Mutating a nanobody against a TfoX N-terminal domain protein

The target was a TfoX N-terminal domain-containing protein from Pseudomonadota: MPYDEKLAARIRALLSDVKDVSERKMMGGVCFMVQDRMCCSASGKGGMLVRVGPDAQRLASSEPHVTPMQMGARTMKDFVRVTAEGYRTDAALKKWIKRGLDFVAAMPSKPPARKRASAKAAPKRVPMAR

The starting nanobody, numbered sequentially along its chain, was: QVKLEESGGGLVQAGRSLRLSCAASEHTSNLFAMGWFRQAPGKERESVAVIFVLFDDTSYADSVKGRFTISRDNAKKTLYLQMNSLKPEDTAVYYCAAWDENSDEPTSWGQGTQVTVSS

Predicted complex (target, then binder):
Amino acid sequence: MPYDEKLAARIRALLSDVKDVSERKMMGGVCFMVQDRMCCSASGKGGMLVRVGPDAQRLASSEPHVTPMQMGARTMKDFVRVTAEGYRTDAALKKWIKRGLDFVAAMPSKPPARKRASAKAAPKRVPMAR
Amino acid sequence: QVKLEESGGGLVQAGRSLRLSCAASEHTSNLFAMGWFRQAPGKERESVAVIFVLFDDTSYADSVKGRFTISRDNAKKTLYLQMNSLKPEDTAVYYCAAWDENSDEPTSWGQGTQVTVSS
Repeated sequence: MPYDEKLAARIRALLSDVKDVSERKMMGGVCFMVQDRMCCSASGKGGMLVRVGPDAQRLASSEPHVTPMQMGARTMKDFVRVTAEGYRTDAALKKWIKRGLDFVAAMPSKPPARKRASAKAAPKRVPMAR
Repeated sequence: QVKLEESGGGLVQAGRSLRLSCAASEHTSNLFAMGWFRQAPGKERESVAVIFVLFDDTSYADSVKGRFTISRDNAKKTLYLQMNSLKPEDTAVYYCAAWDENSDEPTSWGQGTQVTVSS
């Protein structure tokens, strides 16, 4: 299952008025980027990741239906994993998306665009054969 | 599931360098994380280096910090491990691994490439 299309549609609706939103389709989910920063994602095996920041992550991890995000023995300190029961209602989902948006909005300003431009400028043009 | 194939292993003198490559069946930006693991004879497989793709962040085992560098090339669908100042204790089979979802364990593994570091 590539990702939960119904959850993704619900998130898309909540982000419809948000500036600088993009989606990155992953093999195991879809990630919603806000101002080039990961905000949240819809998993293909059910569940959602939300970037809430380290203080909210510590508090939220004791809530029902919430666990820390771990990958390869590393806890991702900004993130929580929320099971489907934790966002079943539209009110609950809206609260999680707002937490993610609030954290991303509070993050420090990004470095100058030169670094992004070199990644983006990795050529679409093929200067060499193949 | 993403398919992974390592290359670049071999026999190398201590103090020298080696670069491992891992060809993936998916663009690296479509994966949650990629990493290198290793297993020496008679030992458990251990994490060497992991790149957390969405966060542009990395982690390294203490034993390789400052000597090894993980990197990726999204267009070439390739993960790299640059191994400098190699030591005999770096001798192991090196495995490429990927997380195509947010899980504790990698979801895909390569078959491994042998690195042997001689004194």

Nothing here was measured, and every structure and outcome is a computed prediction.

The first step combined F52D and F55M in CDR2 with W99Y in CDR3. Phe52 had touched target Met71, Arg74 and Met76, Phe55 had met target Met38, Met69, Met76 and Phe79, and Trp99 had covered target Met71 and Gly72. Predicted binding was greatly reduced, and the starting design remained the running best. The mutant could not be placed reliably. Stripping aromatic surface from a methionine-rich patch was a plausible cause, though no single mutation could be blamed.

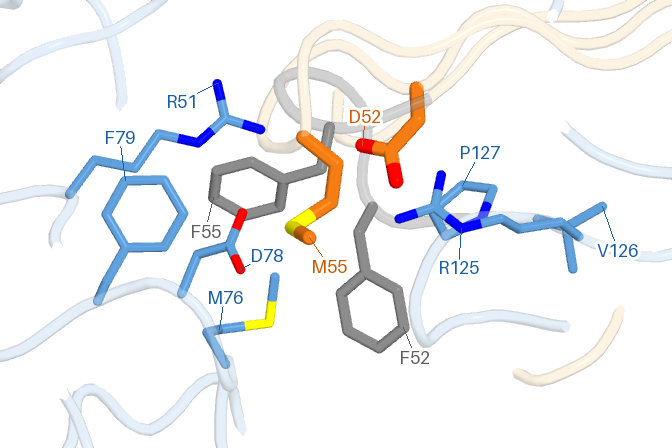
F52D and F55M, with old side chains gray, new ones orange, and target residues including Met76 and Phe79 blue. In every panel, a dashed line is a polar contact in that particular model; the text counts only contacts that most of the models share.

Next came F32I in CDR1, L54F in CDR2 and D104G in CDR3. Phe32 and Leu54 had both leaned on target Met26 and Cys31, while Asp104 had shared a backbone hydrogen bond with target Gly72. The set was expected to hurt and was dropped. With no dependable placement of the binder, the cause stayed open.

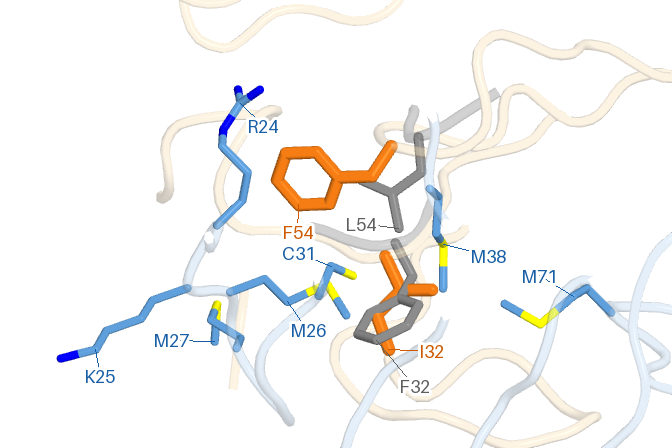
F32I and L54F near target Met26, Cys31, Met38 and Met71.

N102D changed a CDR3 asparagine that had touched target Leu49 and hydrogen-bonded through its backbone to target Arg81. Predicted binding improved, making this the running best. Aspartate kept both contacts and added a hydrogen bond to target Ser43, probably because a carboxylate is a stronger acceptor. The binder also resettled, bringing its Phe55 against target Leu49 and Met71 and its Asp56 into a salt bridge with target Arg51.

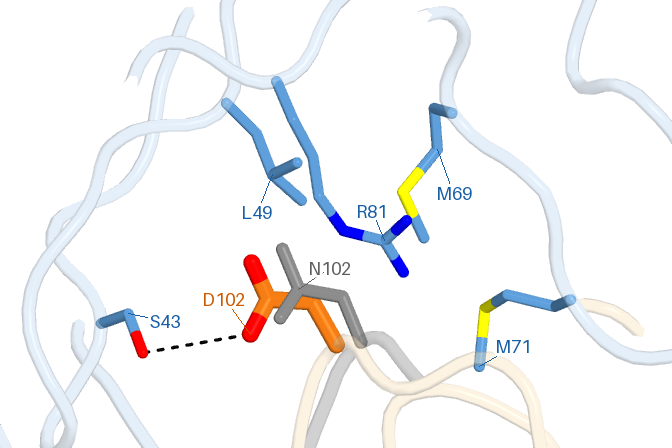
N102D beside target Ser43, Leu49 and Arg81.

D102L then replaced that aspartate, the partner of target Ser43, with leucine. This was predicted to be harmful, so aspartate stayed. Leucine preserved the contacts with target Leu49 and Arg81 but could not bond to Ser43, and the binder's recent Phe55 and Asp56 gains disappeared. The site seemed to need a polar tip.

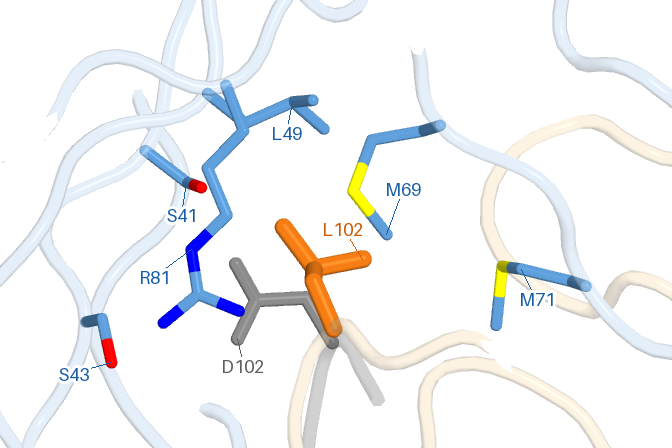
D102L near target Ser41, Ser43, Leu49 and Arg81.

In CDR1, S29F enlarged a serine that had only grazed target Arg24 and Met26. By the model, the mutant was less likely to bind, and it was set aside. The ring found no lasting partner, and binder Phe55 slid off target Leu49 and Met71, suggesting that the bulk merely disturbed the fit.

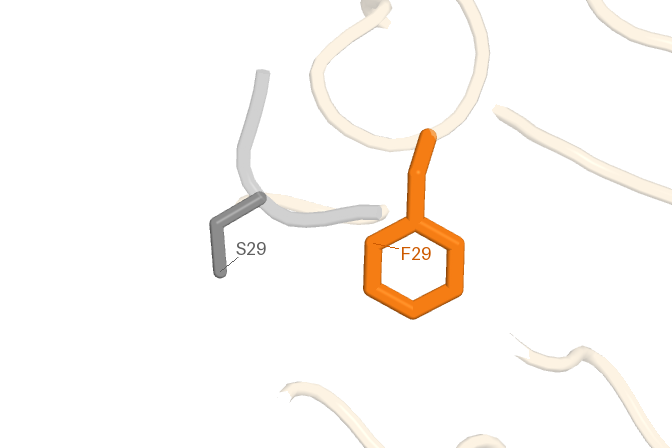
S29F, with the old binder superimposed on the new pose and no target residue near enough to draw.

D57E lengthened a CDR2 aspartate that had formed a salt bridge with target Arg74. The mutation was predicted to be beneficial and joined the running best. Glutamate paired with target Arg51 instead, and the binder moved so that its Phe32 reached target Leu49, Met69 and Met71, while its Phe52 and Phe55 gave up some contacts. The extra reach probably allowed a better seating.

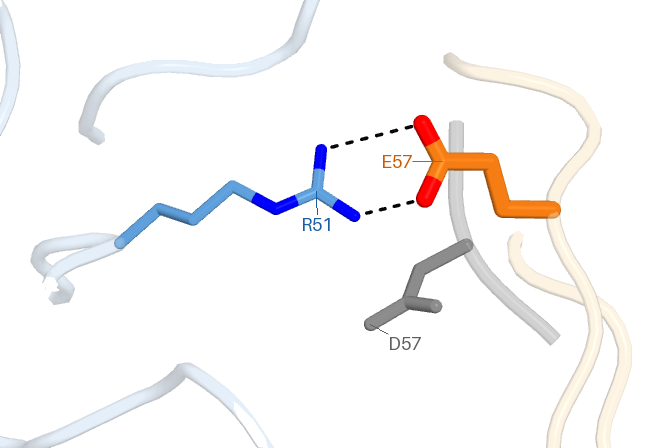
D57E and target Arg51, with the old binder superimposed on the new pose.

L54R and S59K in CDR2 were tried with D104N in CDR3. Leu54 had lain against target Arg24, Lys25, Met26 and Cys31, Ser59 had hydrogen-bonded to target Arg74, and Asp104 to the target backbone at Gly72 and Ala73. The trio was predicted to be strongly deleterious and was discarded. Arg54 sat close to the positive target Arg24, Lys59 traded its hydrogen bonds for contact with target Met76, and Asn104 lost target Ala73. Making the binder more positive against an arginine-rich surface was the likely problem.

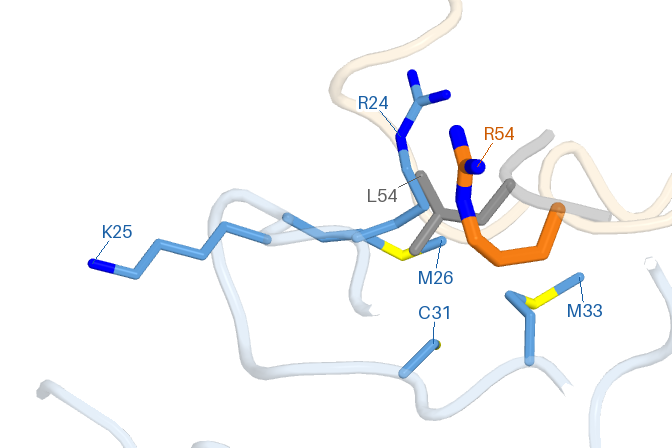
L54R among target Arg24, Lys25, Met26 and Cys31.

V53I altered a CDR2 valine with no consistent target contact. Predicted binding was reduced, and valine was retained. Isoleucine found no partner either, while binder Phe52 lost target Met69 and binder Leu54 lost target Lys25, so the effect was presumably indirect.

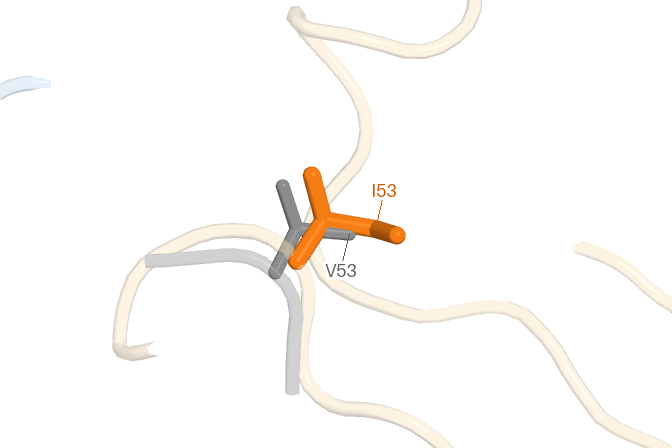
V53I, with no target residue near enough to draw.

F32T removed the CDR1 ring lying among target Met26, Leu49, Met69 and Met71. It was expected to hurt and was not kept. Threonine reached only target Met27 and Met71, and binder Asn30 lost its backbone hydrogen bond to target Met27. A short side chain probably could not fill this hydrophobic space.

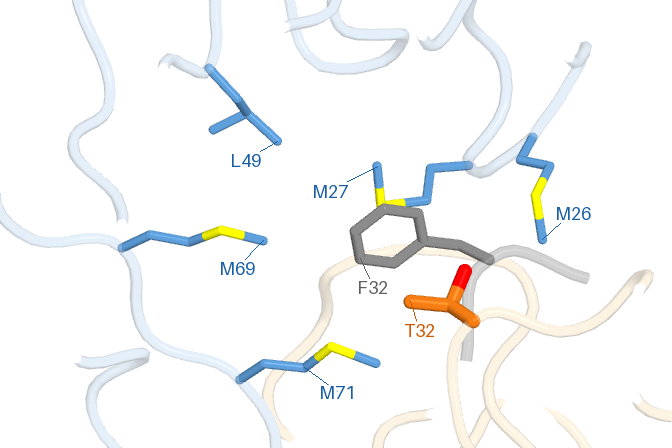
F32T near target Met26, Met27, Leu49, Met69 and Met71.

F55V shrank a CDR2 side chain resting on target Met33, Met38 and Phe79. Predicted binding was essentially unchanged, and the running best kept phenylalanine. Valine still touched target Met38 and Phe79, while a readjustment exchanged contacts elsewhere. A smaller hydrophobic group apparently sufficed.

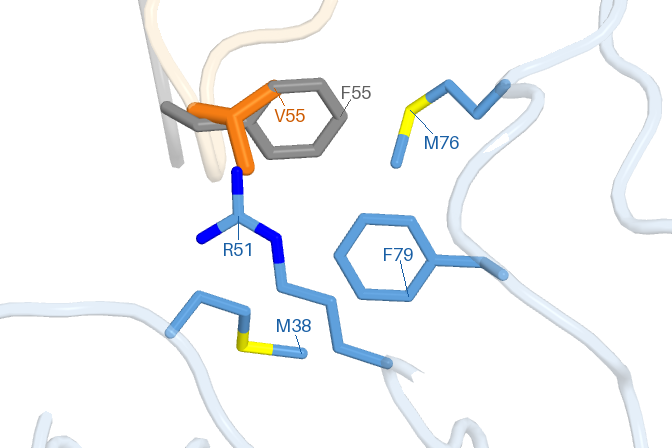
F55V near target Met38 and Phe79, with the old binder superimposed on the new pose.

V53I returned alongside E101D and S103Q in CDR3. Val53 had lacked a regular partner, Glu101 had touched target Gly28 and formed a salt bridge with target Lys45, and the Ser103 backbone had bonded to target Arg81. Together they were predicted to be helpful, and all three entered the running best. Asp101 kept the salt bridge, Gln103 hydrogen-bonded to target Ser43 and touched target Lys45, and Ile53 remained unengaged. Since V53I alone had been unfavorable, the gain probably came from CDR3, though neither mutation there was isolated.

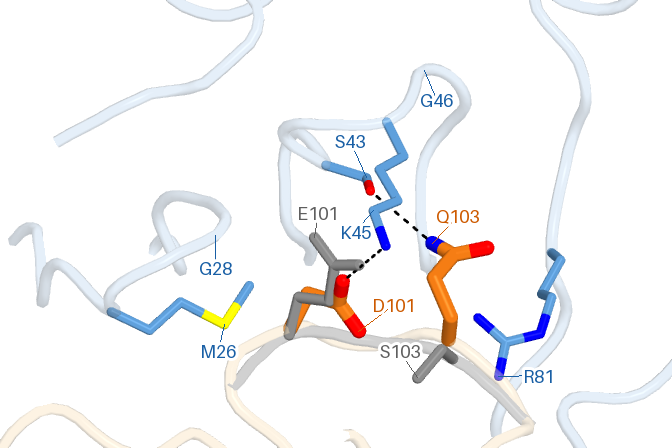
E101D and S103Q near target Gly28, Ser43, Lys45 and Arg81.

The next step paired F52L in CDR2 with D101N in CDR3. Phe52 had contacted target Met71 and Met76, and Asp101 had paired with target Lys45. The model made this mutant less likely to bind, so it was dropped. Leucine settled against target Met69, Met76 and Phe79, whereas the neutral asparagine lost the salt bridge and only brushed the target. Either the missing charge or the missing ring could have been responsible.

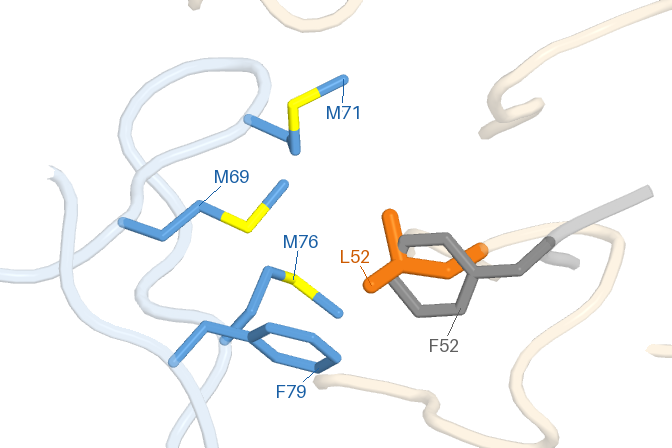
F52L among target Met69, Met71, Met76 and Phe79.

F52R put arginine in place of the same ring on target Met71 and Met76. It was predicted to be very harmful and was rejected. The binder docked differently, with Arg52 against Pro127, Met128 and Arg130 at the target's C-terminus. The methionine patch presumably could not accommodate a charge.

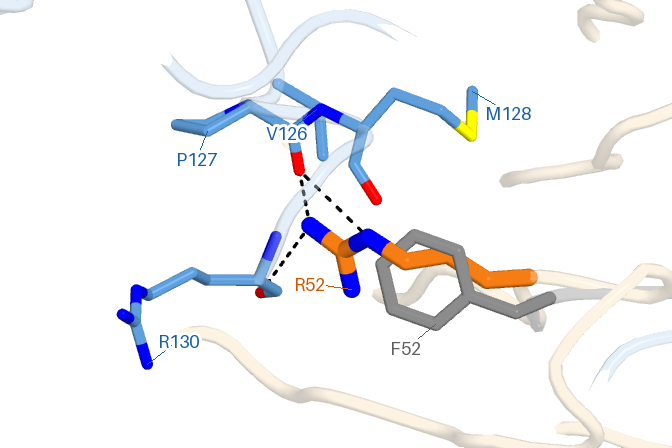
F52R near target Pro127, Met128 and Arg130, with the old binder superimposed on the new pose.

N30S in CDR1 was combined with D102F and Q103S in CDR3. Asn30 had held target Met27, Asp102 had hydrogen-bonded to target Ser41 and Ser43, and Gln103 had also bonded to target Ser43. Predicted binding was sharply reduced, leaving the running best as it was. Ser30 kept the backbone bond and Phe102 made broad contact, including target Leu49 and Met69, but Ser103 scarcely reached the target. The bonds to the target serines were gone, and added bulk apparently could not replace them.

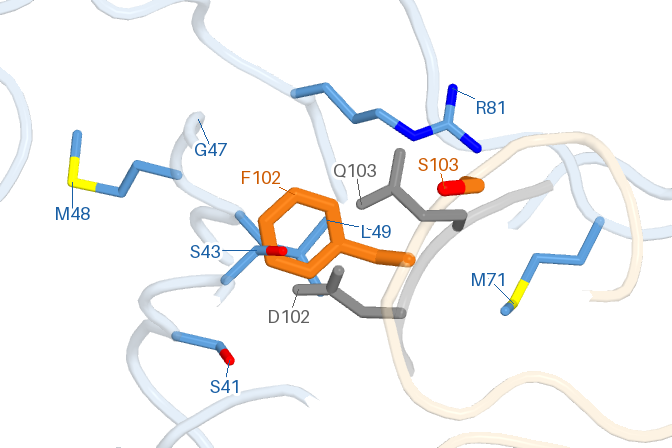
D102F and Q103S near target Ser41, Ser43, Leu49 and Arg81.

F32Y in CDR1 came with L54S in CDR2. Phe32 had touched target Met26, Cys31, Met69 and Met71, and Leu54 had spanned target Arg24 to Met26 and Cys31. The pair was expected to help and became the running best. Tyr32 retained only target Met26 and Cys31, and Ser54 only target Met26. Contacts thinned elsewhere too, so they did not explain the gain.

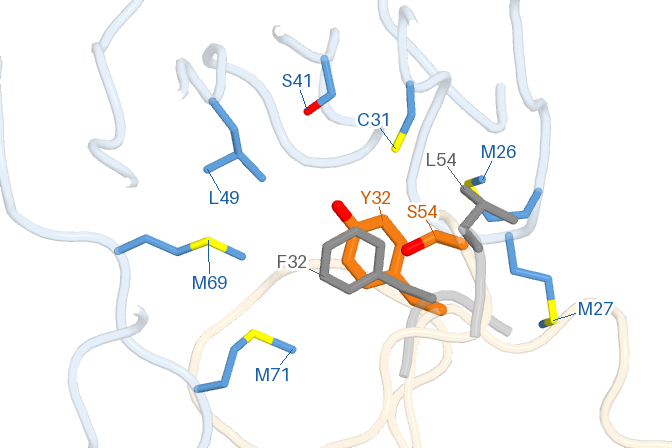
F32Y and L54S near target Met26, Cys31, Met69 and Met71.

Another step joined F52D in CDR2 to D100K and D104E in CDR3. Phe52 had rested on target Met69, Met71 and Met76, Asp100 had touched target Met27, and Asp104 had bonded to target Gly72 and Ala73. This design was far less likely to bind, by the model, and was discarded. In a different binding orientation, Asp52 paired with target Arg74, Lys100 had no stable partner, and Glu104 touched target Gly72 without hydrogen bonds. Losing both the ring and those bonds probably contributed.

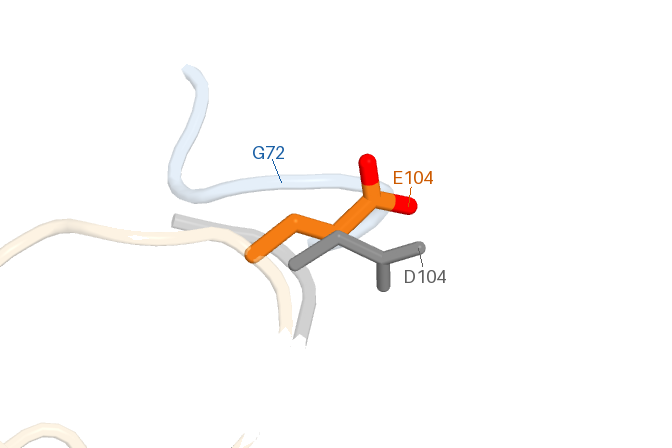
D104E and target Gly72, with the old binder superimposed on the new pose.

The best design overall carried F32Y, V53I, L54S, D57E, E101D, N102D and S103Q. It had a confidently modelled interface and was predicted to be far more likely to bind than the start. Its sequence was: QVKLEESGGGLVQAGRSLRLSCAASEHTSNLYAMGWFRQAPGKERESVAVIFISFDETSYADSVKGRFTISRDNAKKTLYLQMNSLKPEDTAVYYCAAWDDDQDEPTSWGQGTQVTVSS

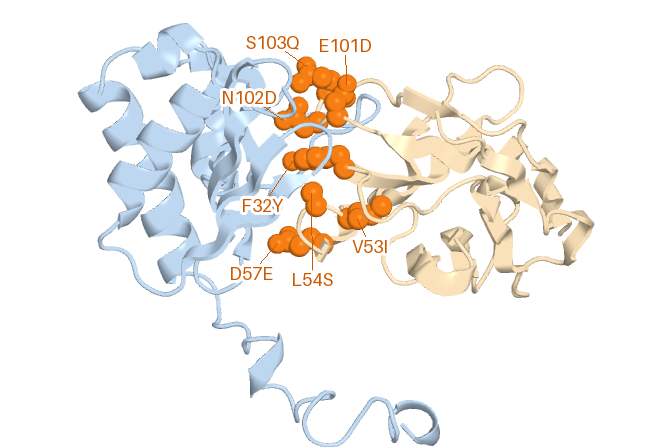
The final complex, with the target pale blue, the binder pale orange and the mutated side chains as orange spheres.

The predictions favored a binder that covered the target's methionines with hydrophobic groups and met its basic residues with acids. On the binder, that meant phenylalanine at 52, an aromatic ring at 32, and a hydrophobic side chain at 55, where valine did about as well as phenylalanine. Binder Asp56, Glu57 and Asp101 paired with target Arg24, Arg51 and Lys45, respectively. Hydrogen bonds completed the interface, from binder Asp102 to target Ser43, binder Ser59 to target Arg74, and binder Asn30 and Asp104 to the target backbone.

The predictions disfavored a charge at binder position 52, a hydrophobic residue at 102, a small side chain at 32 and a bulky ring at 29. Every design that added arginine or lysine was predicted to bind far worse, although most of those carried other mutations too.